# Nanobody mutants against a death domain-containing protein

The target is a death domain-containing protein from Amphimedon queenslandica.

Target sequence: MASFGAISILYGRTLNIGDLDEVIALLERHNYSKASYNRLGLRLKISQNTLEKIKKDYREVDPCFTECLASWLRKADGVKKPTIGTLIAALRGIGENAVADGIDRERQ

Starting nanobody, numbered sequentially along the chain: QVQLVESGGGLVQAGGSLRLSCAASGSSISHYFMGWYRQAPGKQRELVAAIFARGNIYYADSVKGRFTLSRDNAKNTVYLQMNSLKPEDTAVYYCNVIARRSYWGQGTQVTVSS

All structures and binding effects described here are predicted by computation, and none has been measured.

## 1. R100D

Binder Arg100, in CDR3, forms a salt bridge with target Asp62 and a backbone hydrogen bond to target Lys34. R100D underperforms the starting nanobody in silico, so the start remains the working design. The mutant cannot be placed reliably on the target, possibly because a carboxylate now faces Asp62 in place of a complementary charge.

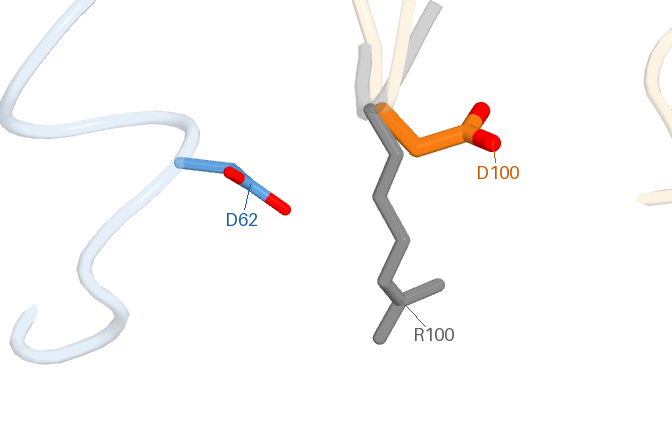
R100D laid onto the earlier pose, with the old side chain gray, the new one orange and target Asp62 blue. Dashes in these pictures mark polar contacts in a single prediction; the description keeps to bonds found in a majority of the models.

## 2. F33L, A99M

Phe33 in CDR1 rests against target Leu20, while Ala99 in CDR3 grazes target Asp62 and Thr66. The pair underperforms in silico and is dropped. No dependable binding mode emerges. Leucine may cover Leu20 less well, or methionine may crowd its neighbors.

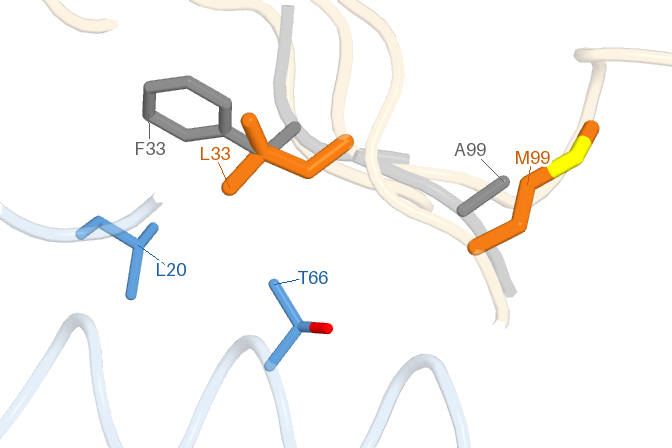
F33L and A99M beside target Leu20 and Thr66.

## 3. R54K, G55A, I98K

In CDR2, Arg54 pairs with target Asp57 and contacts target Lys53 and Tyr58, and Gly55 brushes that tyrosine. Ile98 in CDR3 lies against target Leu20, Asp21 and Ile24. In silico, the mutant roughly ties the working design and is not kept.

Binder Lys54 lacks the Asp57 salt bridge, while Lys98 gains one with Asp21 but leaves Leu20. Ala55 makes no lasting contact. The gains and losses may cancel.

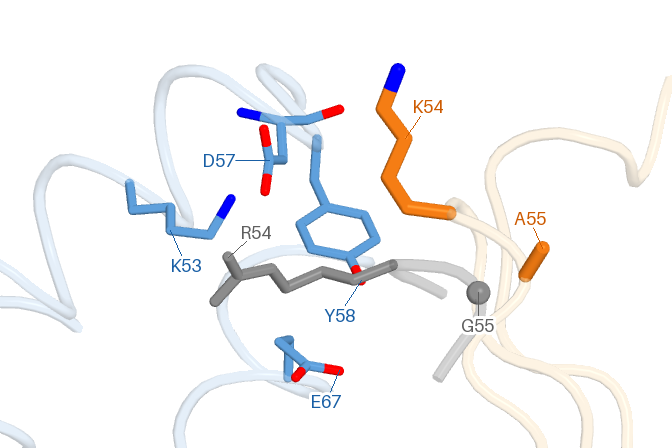
R54K and G55A near target Lys53, Asp57, Tyr58 and Glu67.

## 4. F52L, Y58F

Binder Phe52 and Tyr58, both in CDR2, contact target Ile17, and Phe52 also reaches target Ala70. This mutant outperforms the start in silico and becomes the working design.

Leu52 retains Ile17, and Phe58 now leans against target Arg74. The smaller side chains may let CDR2 settle more comfortably, although the contacts, some of which are lost elsewhere, do not clearly explain the gain.

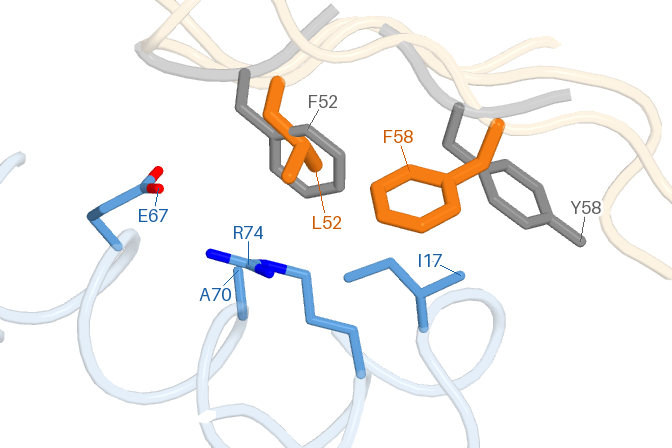
F52L and Y58F with target Ile17, Ala70 and Arg74.

## 5. R54S, R100D

Binder Arg54 and Arg100 form salt bridges with target Asp57 and Asp62, respectively. Replacing both leaves performance about level in silico, and the working design stands.

Both bridges disappear, but Ser54 hydrogen-bonds to target Glu67 and Asp100 makes a backbone hydrogen bond to target Lys34. R100D is tolerated in this setting, perhaps because the altered CDR2 compensates.

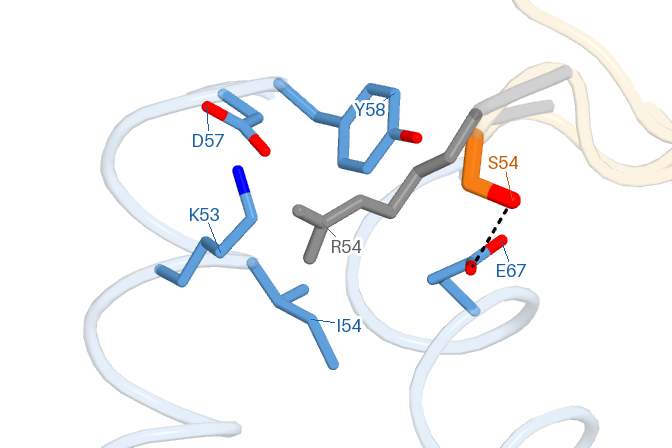
R54S among target Lys53, Asp57, Tyr58 and Glu67.

## 6. F33L

The ring of binder Phe33 spans target Ile17 and Leu20 in the working design. On its own, F33L underperforms in silico, so phenylalanine stays. Leucine reaches Leu20 but loses Ile17, suggesting that this hydrophobic patch is better covered by a broad aromatic ring.

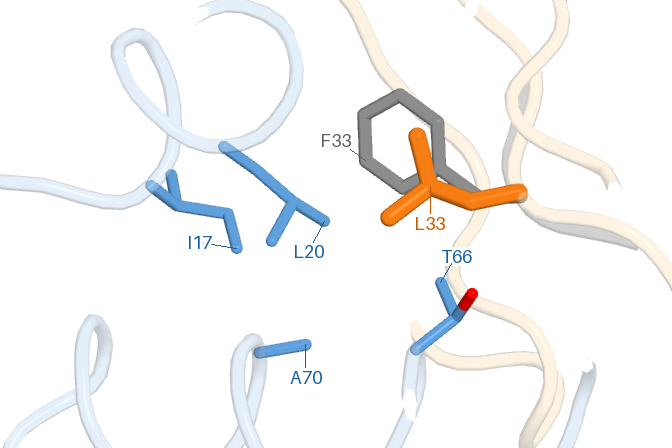
F33L with target Ile17, Leu20, Thr66 and Ala70.

## 7. F33R, F58R, N96G, S102K

Binder Phe33 covers target Ile17 and Leu20, and Phe58 meets target Arg74. In CDR3, Asn96 skims target Asp21 and Ser102 hydrogen-bonds to it. The mutant underperforms by a wide margin in silico and is discarded.

Its placement is uncertain. Plausible costs are a charge on the hydrophobic patch and repulsion between Arg58 and target Arg74, though neither is isolated.

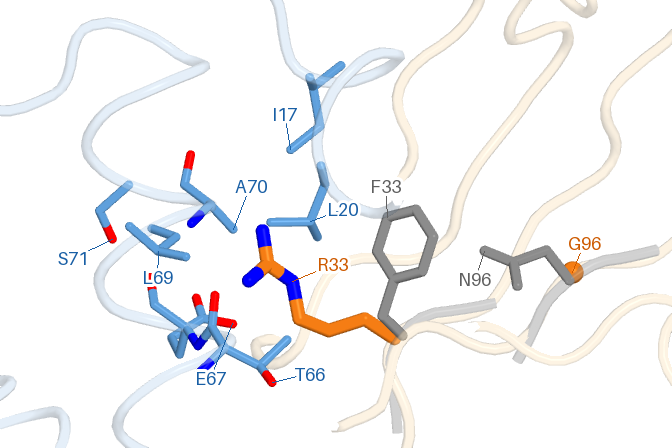
F33R and N96G laid onto the earlier pose, near target Ile17, Leu20, Thr66 and Ala70.

## 8. A53G, R54S, F58D, S102H

Binder Ala53 and Arg54 make backbone hydrogen bonds to target Tyr58, and Arg54 also pairs with target Asp57. Phe58 contacts target Arg74, and Ser102 bonds to target Asp21. Together the mutations outperform the working design in silico, and all are carried forward.

Gly53 and Ser54 hydrogen-bond to target Glu67, and Asp58 forms a salt bridge with Arg74. His102 bonds to target Asp21 and Glu28 while lying along Ile24 and Ala25 of the same helix. The benefit could come from either loop or both.

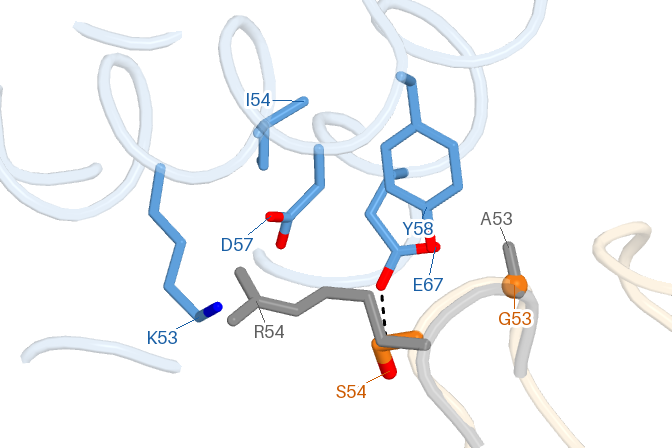
R54S and A53G near target Asp57, Tyr58 and Glu67.

## 9. G53V, R100D, H102L

Binder Gly53 has backbone hydrogen bonds to target Tyr58 and Glu67. Arg100 pairs with target Glu60 and Asp62, and His102 contacts target Asp21, Ile24, Ala25 and Glu28. In silico this combination outperforms the working design and replaces it.

Val53 nestles among target Tyr58, Pro63, Thr66 and Glu67. Asp100 makes a backbone bond to target Lys34, and Leu102 makes one to Glu28 while resting on Asp21. Framework Tyr37 and Arg45 also engage Asp21. Filling the space that glycine leaves open may help offset the lost Arg100 bridges.

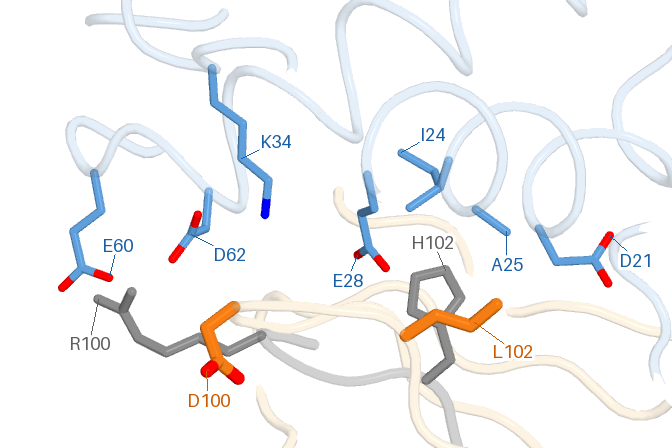
H102L and R100D with target Asp21, Glu28, Lys34 and Asp62.

## 10. D58Y, N96H, I98H, L102H

Binder Asp58 contacts target Ile17 and Arg74, Asn96 and Leu102 adjoin target Asp21, and Ile98 sits among target Leu20, Ile24 and Thr66. The mutant heavily underperforms in silico and is set aside.

No convincing complex is predicted. Polar histidine may suit the largely nonpolar site of Ile98 poorly, and the added rings could crowd CDR3.

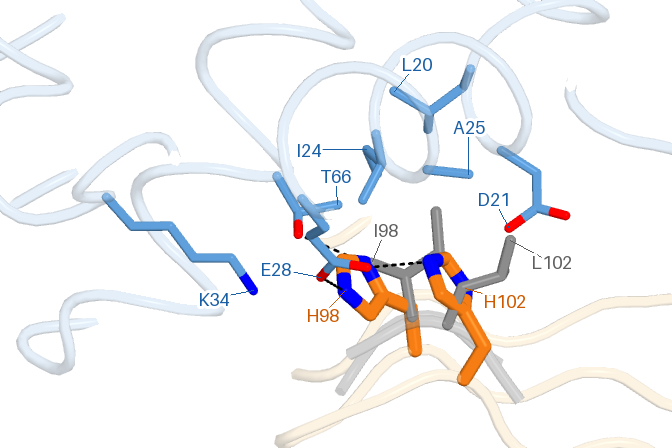
I98H and L102H beside target Leu20, Asp21, Ile24 and Thr66.

## 11. Y32P, L52G, D58S, L102G

Tyr32 in CDR1 lightly contacts target Pro63. Binder Leu52 and Asp58 both meet target Ile17 and Arg74, and Leu102 rests on target Asp21. The working design stays, as this mutant underperforms it severely in silico.

The mutant's position is unresolved. Shortening these side chains probably removes contact surface, while proline and glycine may alter loop shapes.

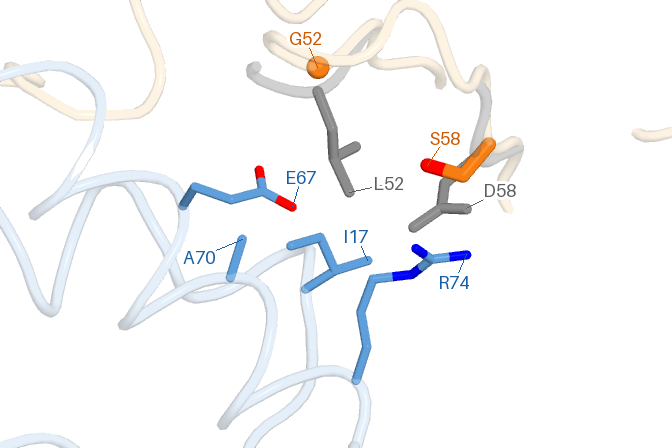
L52G and D58S laid onto the earlier pose, near target Ile17, Ala70 and Arg74.

## 12. D58G, A99T, R101Y, L102E

Binder Asp58 pairs with target Arg74, Ala99 and Arg101 in CDR3 graze target Lys34, and Leu102 contacts target Asp21 and Glu28. In silico the set underperforms sharply and is not adopted.

The prediction gives no trustworthy contacts. One suspect is Glu102, which would bring negative charge to an already acidic target helix.

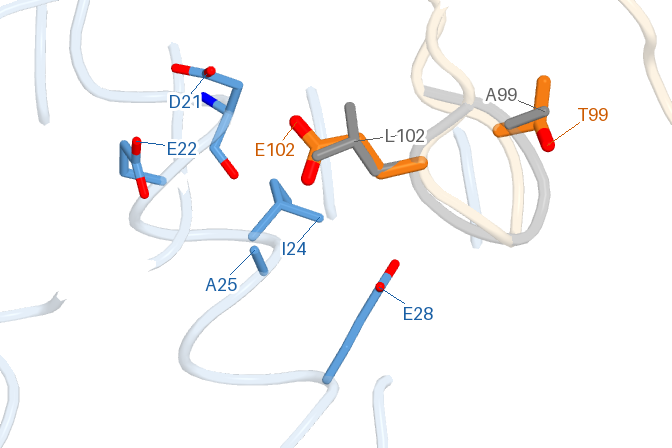
L102E and A99T laid onto the earlier pose, beside target Asp21, Glu22 and Glu28.

## 13. R101G

Binder Arg101 makes only glancing contact with target Glu28 and Lys34. R101G performs about on par with the working design in silico and is not kept. Gly101 remains peripheral, while neighboring Leu102 gains target Ala25 and loses its backbone bond to Glu28. The arginine side chain appears to contribute little.

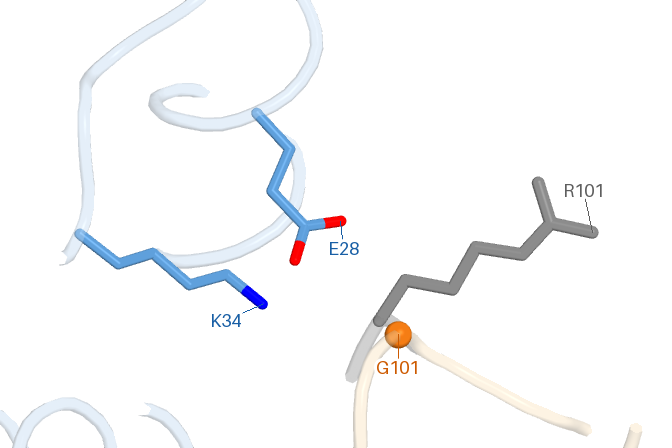
R101G near target Glu28 and Lys34.

## 14. V53Y, A99Q

Binder Val53 fits among target Tyr58, Pro63, Thr66 and Glu67, whereas Ala99 only skirts target Lys34 and Asp62. This pair greatly underperforms in silico and is rejected.

No clear docking arrangement is found. Tyrosine is probably too large for a niche that accepts glycine, alanine and valine, though A99Q may contribute.

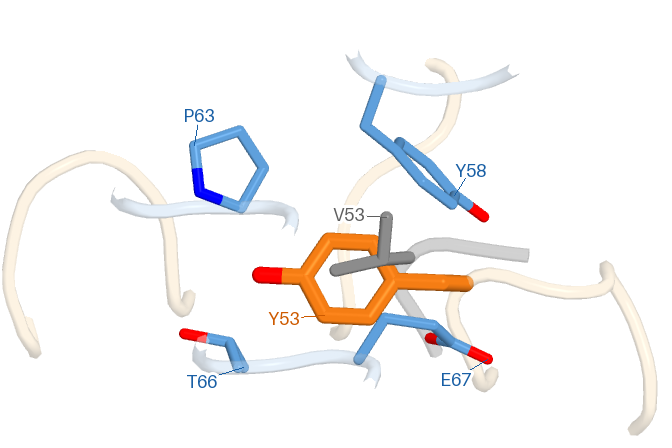
V53Y among target Tyr58, Pro63, Thr66 and Glu67.

## 15. D58Y

Binder Asp58 touches target Ile17 and forms a salt bridge with target Arg74. Restoring the original tyrosine outperforms aspartate in silico, giving a new working design.

Binder Tyr58 contacts Ile17 without the salt bridge, and Leu52 withdraws from Ile17. The contacts alone do not explain the gain, but covering Ile17 with a ring may be worth more here than a surface ion pair. The result also points to the CDR3 histidines as the likelier problem in mutant 10.

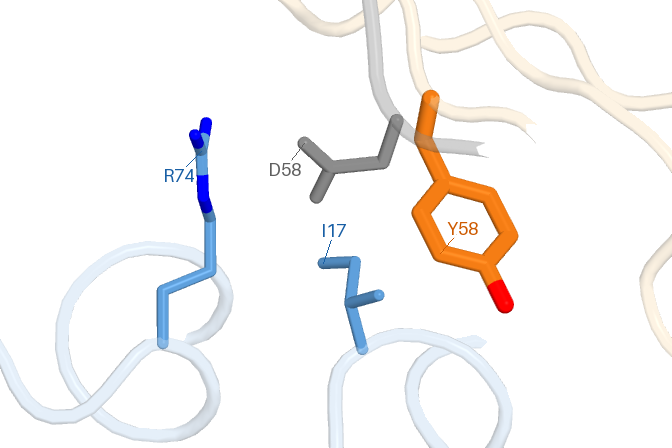
D58Y beside target Ile17 and Arg74.

## 16. N96S, D100T

In CDR3, Asn96 just reaches target Asp21, and Asp100 has a backbone hydrogen bond to target Lys34. The mutant underperforms in silico, so neither change is retained.

Thr100 preserves that bond, and Ser96 has no persistent target contact. These small differences leave the cause unclear, though the old residues might help shape the loop.

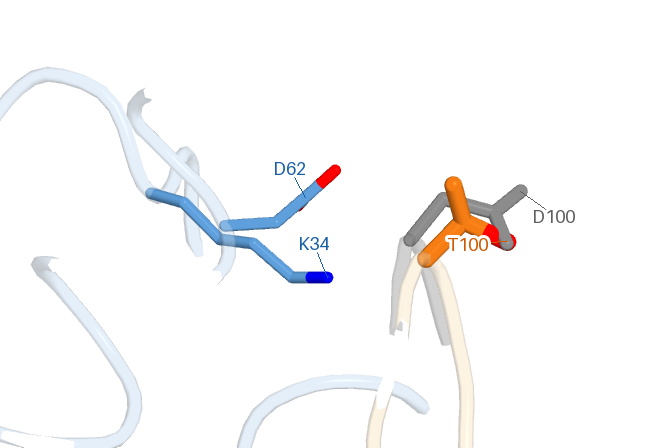
D100T with target Lys34 and Asp62.

## 17. L52M, V53L, R101K, L102G

Binder Leu52 leans on target Arg74, Val53 fills the niche beside target Pro63, Arg101 brushes target Glu28, and Leu102 contacts target Asp21. In silico the mutant underperforms by a large margin and is dropped.

It has no well-defined bound position. Leucine may overfill the valine's niche, and Gly102, also present in mutant 11, would remove packing against the target helix.

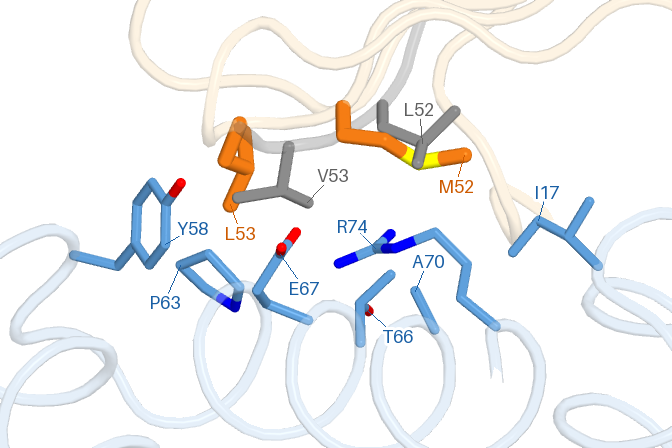
V53L and L52M near target Tyr58, Pro63, Glu67 and Arg74.

## 18. H31G, N56S, A99K, R101G

These binder residues all sit at the rim: His31 in CDR1 by target Pro63, Asn56 in CDR2 by target Arg74, Ala99 by target Lys34 and Asp62, and Arg101 by target Glu28 and Lys34. The mutant outperforms the working design in silico and takes its place.

The new residues remain marginal contacts. Elsewhere, binder Tyr37 regains its hydrogen bond to target Asp21, and Leu102 trades its Glu28 bond for contact with target Ile24. The benefit may be indirect, through small adjustments of the loops.

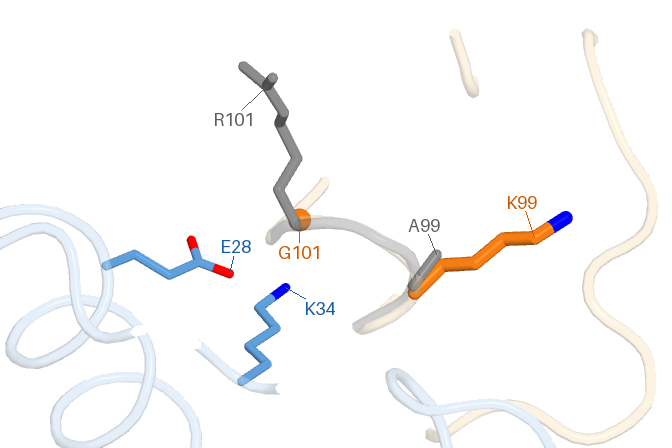
A99K and R101G near target Glu28 and Lys34.

## 19. G31L, F33S

In CDR1, Gly31 lies at the edge of target Pro63, and Phe33 covers target Leu20. The pair strongly underperforms in silico, leaving the working design unchanged.

The complex cannot be modelled with confidence. Serine would leave Leu20 poorly covered, consistent with the other Phe33 replacements, although G31L may add to the cost.

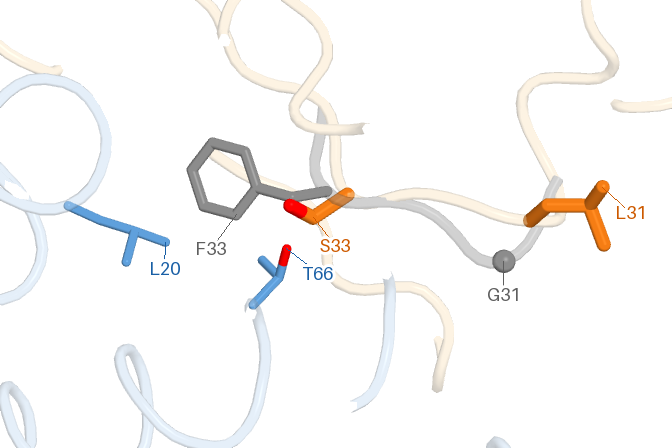
F33S and G31L laid onto the earlier pose, near target Leu20 and Thr66.

## What the predictions favor

Mutant 18 is the best design overall. It far outperforms the start in silico and has a confidently predicted interface. It carries H31G, F52L, A53V, R54S, N56S, A99K, R100D, R101G and S102L.

Final sequence: QVQLVESGGGLVQAGGSLRLSCAASGSSISGYFMGWYRQAPGKQRELVAAILVSGSIYYADSVKGRFTLSRDNAKNTVYLQMNSLKPEDTAVYYCNVIKDGLYWGQGTQVTVSS

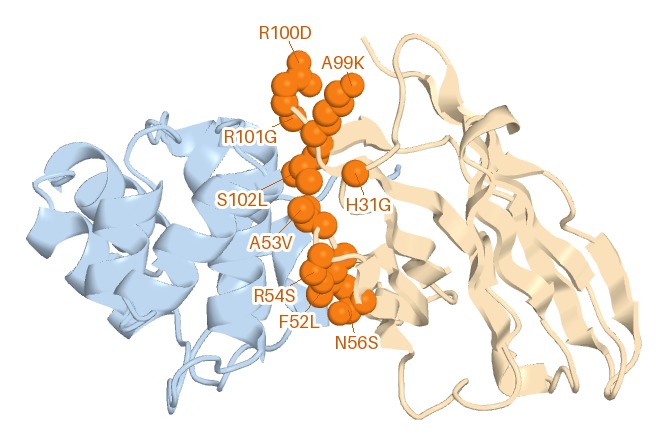
The final complex, with the target pale blue, the binder pale orange and side chains that differ from the start as orange spheres.

The predictions favor nonpolar cover for target Ile17, Leu20 and Ile24, supplied by binder Phe33, Leu47, Tyr58, Ile98 and Leu102. Single mutations support phenylalanine over leucine at 33 and tyrosine over aspartate at 58. Evidence from combined mutations favors Leu52 against target Arg74, a compact valine at 53 in the niche by target Pro63, and Ser54 bonding through the backbone to target Glu67.

The framework also carries the modelled interface. Binder Tyr37, Arg45 and Trp104 surround target Asp21 with a hydrogen bond donor, a positive charge and an aromatic face. By contrast, the loop salt bridges from binder positions 54, 58 and 100 are replaceable in a suitable context, and rim position 101 needs no side chain.

The predictions disfavor losing the Phe33 ring, or reversing the charge at 100 without other changes. Less certainly, since the mutations come in groups, they also disfavor side chains larger than valine at 53, histidine at 98, and glycine or glutamate at 102.